Designing a minibinder against an Anaerococcus sugar-phosphate isomerase

Target, a sugar-phosphate isomerase of the RpiB/LacA/LacB family: MKVFLASDMDGKGLKDALVEEVKRLGYDYEDLTQEGFDLVDSSNAVCKKLLEVDGMLTSGSDDQSVGVVIDKYGAGSYMACSKHKGMIAAEVSEERSALMTKRHNGARILVMGSAIVGEELAKSCLRSFLSHGYDGGRHQIRIDMLNKML

Starting binder, 84 residues: GAIERAARRLLAEPPPYDLSLPTLVALLMFLFEAYREARDYAKLREMREDLEAIIRDYEGDPEYEHSVRRARFVLGQVNEVLAQ

Modelled complex:
Amino acid sequence: MKVFLASDMDGKGLKDALVEEVKRLGYDYEDLTQEGFDLVDSSNAVCKKLLEVDGMLTSGSDDQSVGVVIDKYGAGSYMACSKHKGMIAAEVSEERSALMTKRHNGARILVMGSAIVGEELAKSCLRSFLSHGYDGGRHQIRIDMLNKML
Amino acid sequence: GAIERAARRLLAEPPPYDLSLPTLVALLMFLFEAYREARDYAKLREMREDLEAIIRDYEGDPEYEHSVRRARFVLGQVNEVLAQ
């Protein structure tokens, strides 16, 4: 399993800390961040890389590569990643999780906001995600509610 | 500005997604920064109505206490900008 990471400028500090945690844990990784990335750039870079490497992995392998995308609040990268066909993102948007959502089996991308999640919690979520047991928990609000508010 | 451009890229297509309340509030925090940078007061007034609806609909629900507090904080910032 290889871990692909990216961030925009607001997420850079937390993304750097998560790269160090991935190294400490002994996973192969690649930081895709480039200067000037906004959250759409970082999300697209990770999603495109995952789609490329999935073509190299065959059925019966548990060695799927995963992504980590960090911005300031998380919601933007979550939306941007979710626009890619077949991409399932798990977002850590609150500390409380188990009462709010079902566990996301098959999530390929972990998304966190640097202004939302502290470094130690982010590393804990990352360790859980990489062990294939991640249950980030969240409550889903339907798109029709969002449309009424906007 | 850069935040406004990122927001426009993000919203170029209508979102077909279900969003949790925490995710929705985090999105509104990001959009507030974009609209403030752009001085888009019409959008800030629409956001004020949306934040007021969120607070009205979810206050008193302990599951969403953090989200409501964040929504109140953003609403305060929106009101401060609109009062200038």

The site combines acidic target residues (Asp38, Asp41, Glu91), lysines (Lys72, Lys83) and a largely nonpolar surface around Leu39, Val40, Tyr73 and Met79. The binder meets it mainly through its first two helices and the loop between them. All structures and binding effects here come from computation rather than experiment. Each design is made from and compared with the reference, the leading sequence at that point, beginning with the starting binder.

1. What does L27Q do in helix 2, where the binder's Leu27 rests against target Met79? Prediction: The modelled interface deteriorates sharply, and the binder has no reliable placement. A polar amide is probably a poor partner for the greasy methionine side chain.

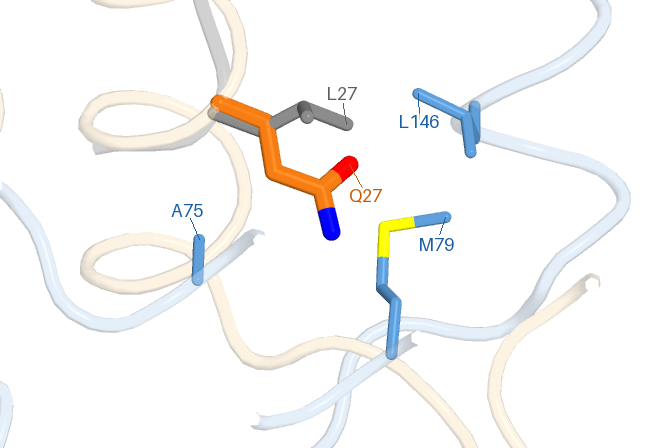
L27Q laid onto the earlier pose near target Ala75, Met79 and Leu146, with the old side chain gray, the new one orange and target residues blue. In every panel, a dashed line is a polar contact in that particular model; the description keeps to bonds found in a majority of the models.

2. How does A26S fare in helix 2, where the binder's Ala26 sits against target Tyr73? Prediction: Binding is essentially unchanged, and the reference stays. Ser26 only grazes target Tyr73, Ala75 and Ile116, while the binder moves and its Arg70 leaves Ile116. The hydroxyl seems tolerated without adding anything here.

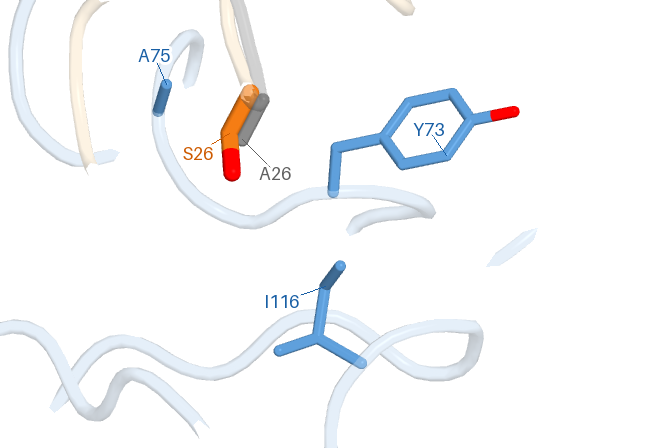
A26S with target Tyr73, Ala75 and Ile116.

3. What follows from L19P, S20E, T23H and E63G together? The binder's Thr23, in helix 2, contacts target Ala75 and hydrogen-bonds to Glu91. Among the loop residues, Leu19 brushes target Met79, while Ser20 and Glu63 have no lasting partner. Prediction: Binding is reduced, and no dependable arrangement emerges. Replacing the small, hydrogen-bonded threonine with a ring is a plausible cause, but no change is isolated.

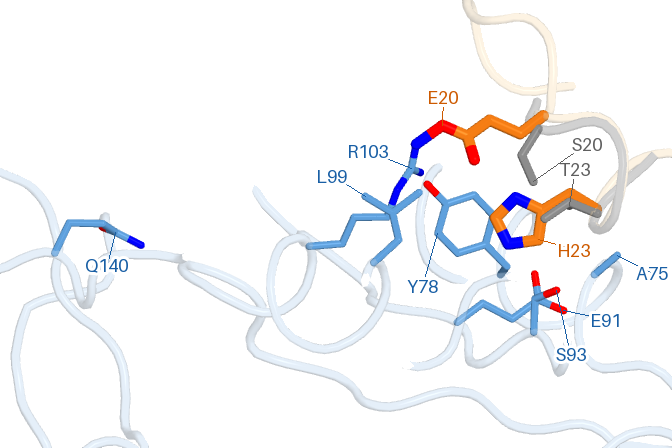
T23H and S20E with target residues including Ala75, Tyr78, Glu91 and Ser93.

4. Does L21V matter in helix 2, where the binder's Leu21 has no consistent target contact? Prediction: Binding stays about level, so the change is not kept. Val21 also finds no partner, which may explain the indifference, although binder Pro16 now touches target Ser82.

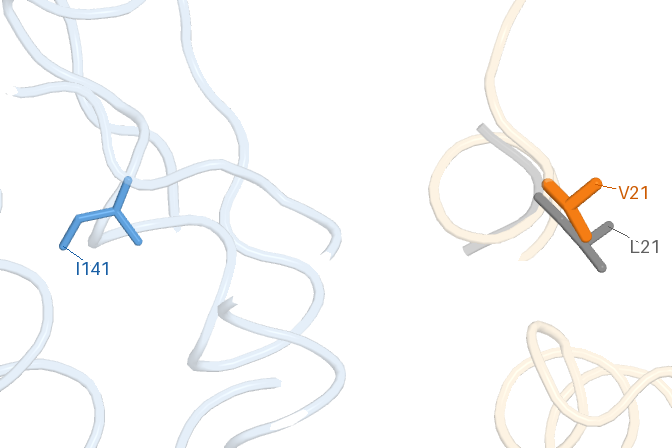
L21V with target Ile141.

5. What about combining P16I, L24I, Y58M and H66E? The binder's Pro16 (loop), Leu24 (helix 2) and Tyr58 (helix 3) have no regular target partners, and His66 (helix 4) skims target Glu94 and Glu95. Prediction: The set is expected to destabilize the complex severely, leaving the binder's position uncertain. Glu66 might be repelled by the two glutamates, or the other changes might disturb the binder's fold; these possibilities cannot be separated.

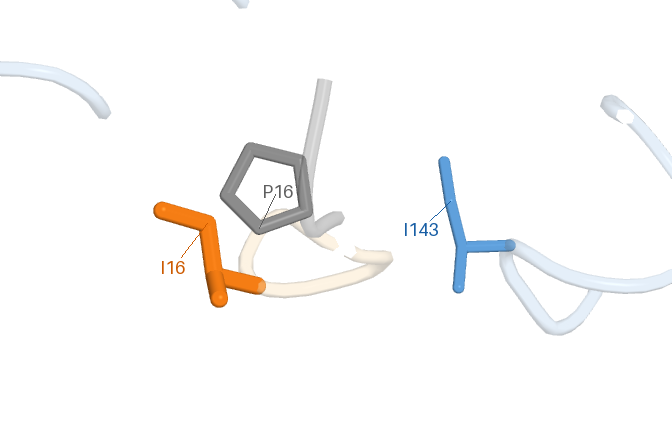
P16I laid onto the earlier pose, with target Ile143.

6. What is the effect of F30L in helix 2, where the binder's Phe30 leans on target Leu39? Prediction: The modelled interface deteriorates. Leu30 still reaches Leu39, but the binder settles differently, with its Leu19 against target Met79 and new backbone hydrogen bonds from its Glu13 and His66 to target Lys83 and Glu95. The broader aromatic ring probably fills this spot better.

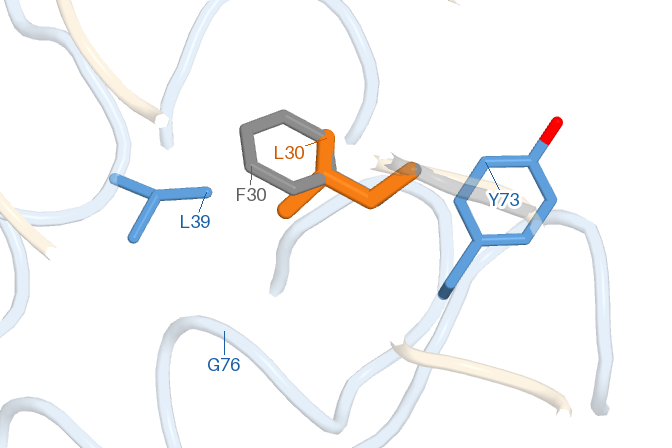
F30L with target Leu39, Tyr73 and Gly76.

7. How does the complex respond to M29Q in helix 2, where the binder's Met29 lies against target Tyr73? Prediction: Binding is improved, and this design becomes the reference. Gln29 keeps the tyrosine contact. Binder Leu19 and Thr23 gain contacts with target Met79 and Tyr78, and His66 gains a backbone hydrogen bond with Glu95, while Arg70 loses Ile116. An amide of similar length may suit the partly polar surroundings of Tyr73.

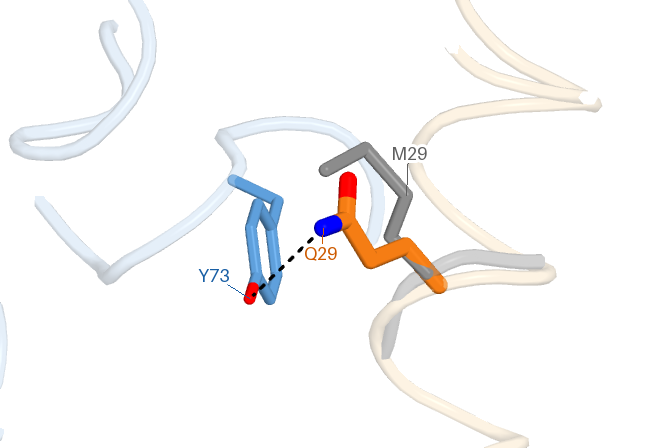
M29Q with target Tyr73.

8. What happens with L10R in helix 1? The binder's Leu10 nestles against target Gly76, Met79 and Ala80, with a backbone hydrogen bond to Lys83. Prediction: Binding is greatly reduced, and the model cannot place the binder with confidence. A long, charged side chain is likely unwelcome on this nonpolar patch beside a lysine.

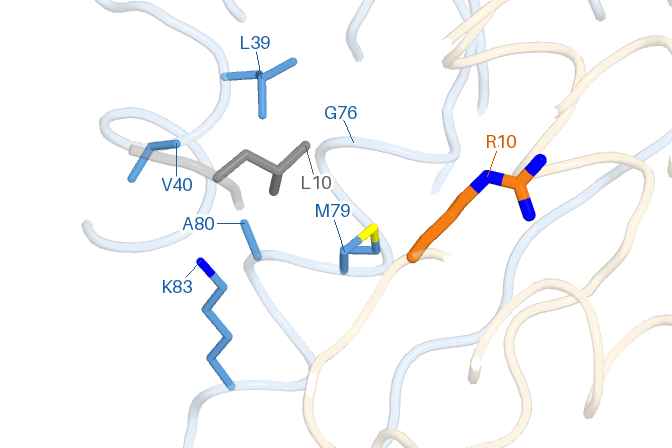
L10R laid onto the earlier pose, with target Leu39, Val40, Gly76, Met79, Ala80 and Lys83.

9. What does A26S do alongside Gln29, now that the binder's Ala26 only brushes target Tyr73 and Ala75? Prediction: The modelled interface improves, and Ser26 joins the reference. It sits firmly against Tyr73, perhaps because its extra oxygen closes a small gap. The same change was neutral beside Met29, so its value appears to depend on that neighbor.

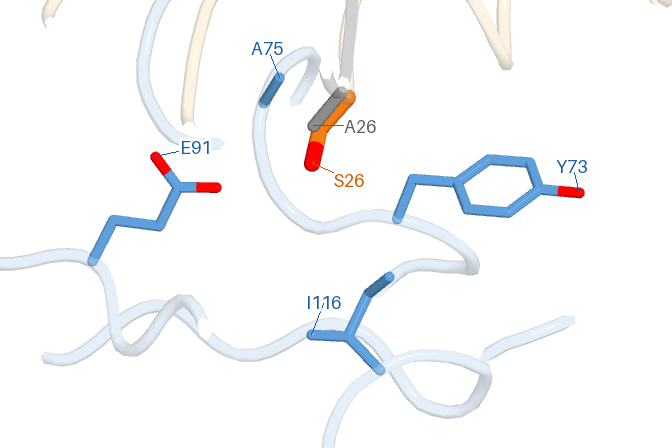
A26S, with the old binder laid onto the new pose, near target Tyr73, Ala75, Glu91 and Ile116.

10. How does P15L fare in the loop after helix 1, where the binder's Pro15 touches target Met79? Prediction: The change is expected to destabilize the complex. Leu15 keeps Met79 but adds no partner, so in this setting the loop may lose proline's stiffness for nothing in return.

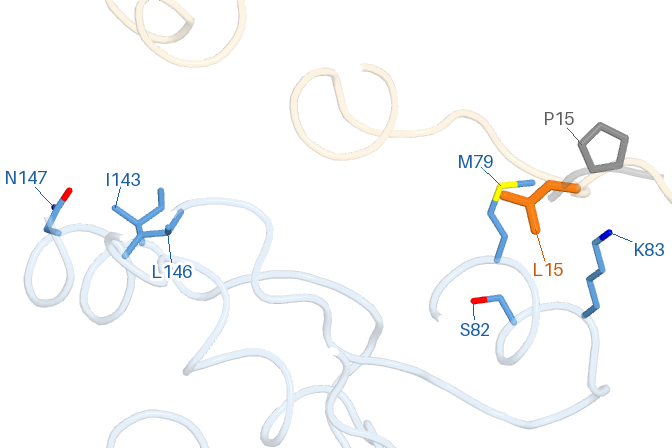
P15L with target residues including Met79, Ser82 and Lys83.

11. And E13D in the same loop, where the binder's Glu13 makes only glancing contact with target Lys83? Prediction: Binding is reduced. Asp13 makes a backbone hydrogen bond with Lys83 but no salt bridge, and the contacts do not explain the decline.

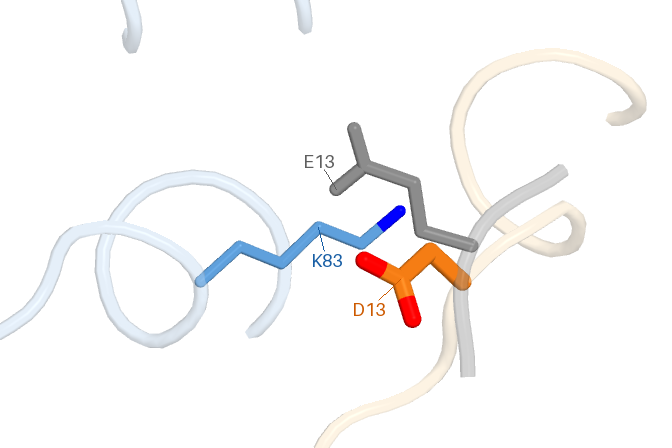
E13D with target Lys83.

12. What comes of I3K, L11E, E13D and P15L at once? In binder helix 1, Ile3 has no stable partner and Leu11 grazes target Met79 and Lys83; in the loop, Glu13 brushes Lys83 and Pro15 touches Met79. Prediction: The modelled interface improves greatly, and all four changes enter the reference. Lys3 forms a salt bridge with target Asp10 and Asp13 with Lys83, Leu15 spans Met79, Ser82 and Lys83, and Glu11 has no steady partner. The binder repositions: its Arg5 pairs with target Asp38 and Asp41 and hydrogen-bonds to the Gly36 backbone, while its Leu10 leaves Met79, Ala80 and Lys83. Since E13D and P15L each hurt alone, the changes probably cooperate in this new placement, and none can be credited individually.

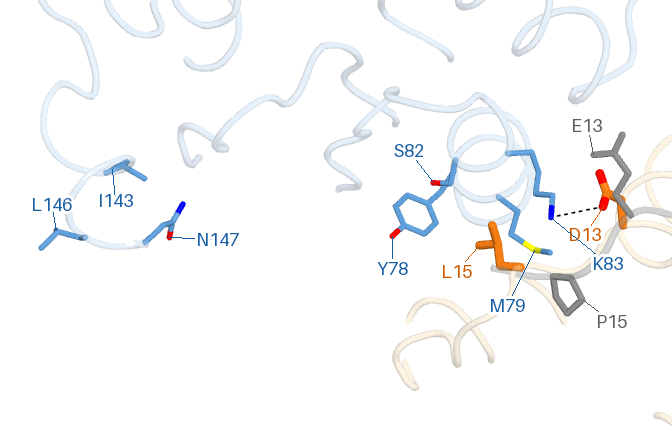
P15L and E13D with target residues including Tyr78, Met79, Ser82 and Lys83.

13. What does L15I do, given that the binder's Leu15 covers target Met79, Ser82 and Lys83? Prediction: Binding is reduced. Ile15 retains only Met79, and hydrogen bonds from the binder's Pro14 backbone to target Lys83 and from Tyr17 to Tyr78 disappear. Branching close to the backbone probably fits this loop arrangement less well.

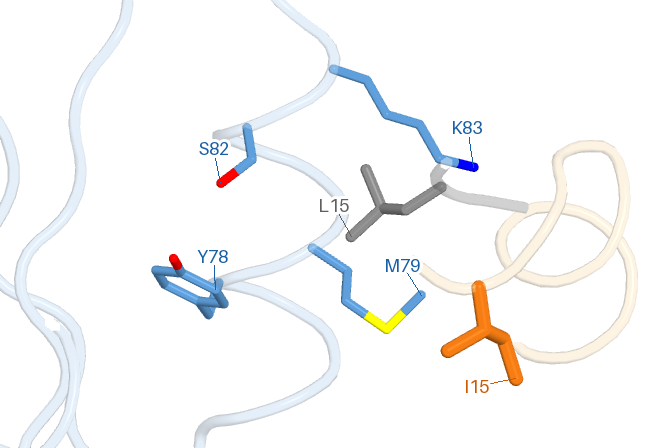
L15I with target Tyr78, Met79, Ser82 and Lys83.

14. Is there an effect from R69Q in helix 4, where the binder's Arg69 lacks a persistent target contact? Prediction: Binding is practically unchanged, and the reference stands. Gln69 is just as unengaged, suggesting that this charge contributes little.

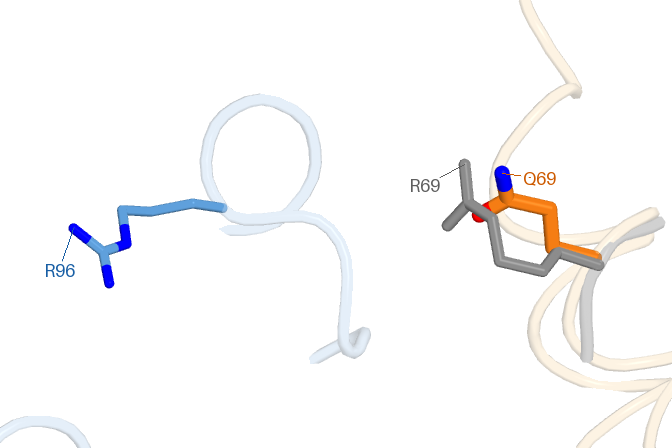
R69Q with target Arg96.

15. What about R9Q in helix 1, where the binder's Arg9 forms salt bridges with target Asp38 and Asp41 and lies against Val40? Prediction: A large destabilization of the complex is expected. Gln9 keeps Val40 but loses both bridges. Binder Arg5 loses its hydrogen bond to target Gly36, Leu10 slides from Val40 toward Ala80 and Lys83, and Lys3 comes near the like charge of Lys72. Arginine's charge apparently holds helix 1 in register.

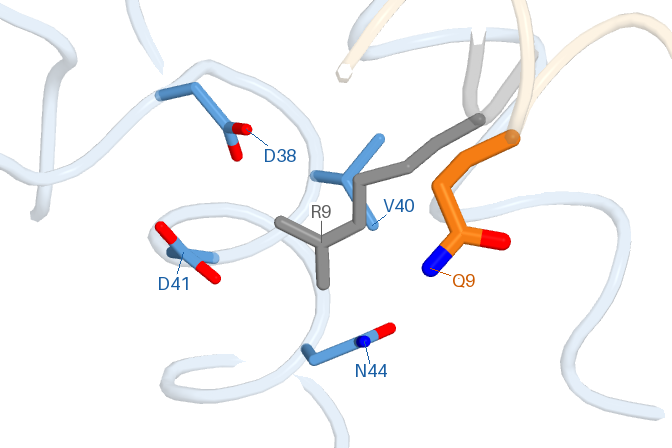
R9Q with target Asp38, Val40, Asp41 and Asn44.

16. How does L10V fare, with the binder's Leu10 now seated against target Leu39, Val40 and Gly76? Prediction: The modelled interface deteriorates markedly. Val10 touches Gly76 and Met79, with a backbone hydrogen bond to Lys83, and the binder moves. Salt bridges from its Arg5 to target Asp41 and from its Asp13 to Lys83 break. Valine seems too short to reach Leu39 and Val40.

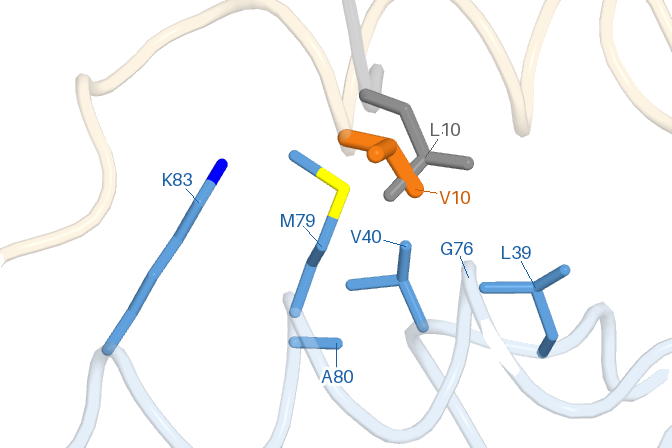
L10V with target Leu39, Val40, Gly76, Met79, Ala80 and Lys83.

17. What results from R70Q in helix 4, where the binder's Arg70 lightly touches target Tyr73, Ser93 and Ile116? Prediction: Binding is reduced. Gln70 has no regular partner, and binder Pro14, Tyr17 and Leu19 lose contacts with target Lys83, Tyr78 and Met79, respectively. Arginine may help orient the binder, though its faint contacts hardly account for these distant losses.

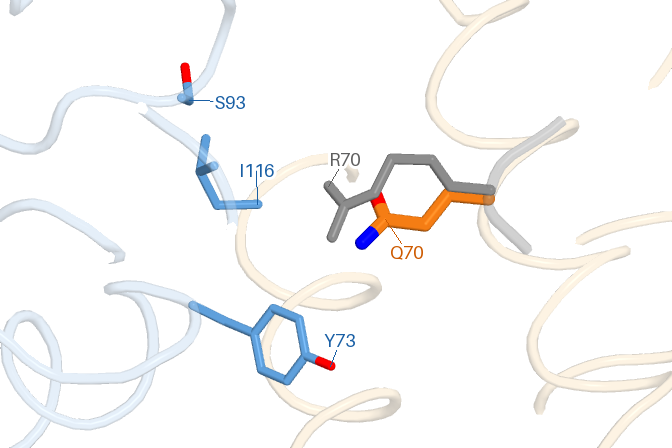
R70Q with target Tyr73, Ser93 and Ile116.

18. What does L10A do at the spot where the binder's Leu10 meets target Leu39, Val40 and Gly76? Prediction: Binding drops steeply, with no trustworthy model of the complex. A lone methyl group probably leaves the patch unfilled. Together with the arginine and valine results, this suggests that both size and nonpolar character matter.

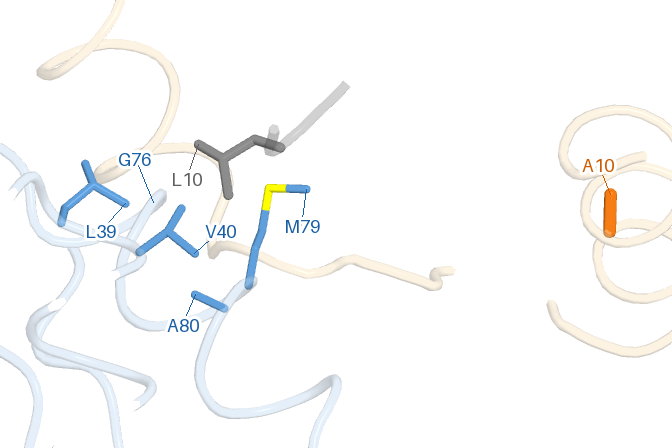
L10A laid onto the earlier pose, with target Leu39, Val40, Gly76, Met79 and Ala80.

The best design overall is design 12, which carries I3K, L11E, E13D, P15L, A26S and M29Q. Its interface is modelled with confidence, and its predicted binding is far better than the starting binder's.

Final binder: GAKERAARRLEADPLPYDLSLPTLVSLLQFLFEAYREARDYAKLREMREDLEAIIRDYEGDPEYEHSVRRARFVLGQVNEVLAQ

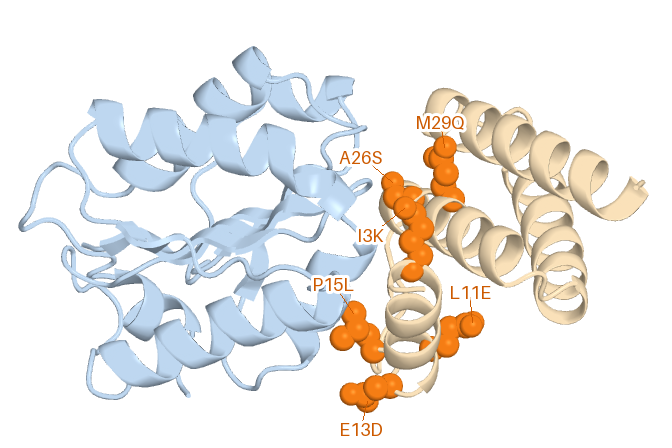
The whole final complex, with the target pale blue, the binder pale orange and side chains that differ from the start as orange spheres.

For this target, the predictions favor a nonpolar center bordered by complementary charges. In the center, binder Leu10 fits target Leu39, Val40 and Gly76, Leu27 meets Met79, and the ring of Phe30 covers Leu39. At the border, the clearest need is binder Arg9 opposite target Asp38 and Asp41, where Arg5 joins it. Binder Lys3 facing target Asp10, Asp13 facing Lys83, and Leu15 over Met79 and Ser82 are favored as a group, together with Glu11.

Near target Tyr73, the predictions favor polar Gln29 and, alongside it, small Ser26. Binder Thr23 and Glu33 keep polar links to target Glu91 and Lys72, though neither is tested alone. Positions 21 and 69 tolerate the changes tried. The predictions argue against shortening or charging Leu10, making Leu27 polar, shrinking Phe30, neutralizing Arg9 or Arg70, placing isoleucine at position 15, and introducing Asp13 or Leu15 without the accompanying changes.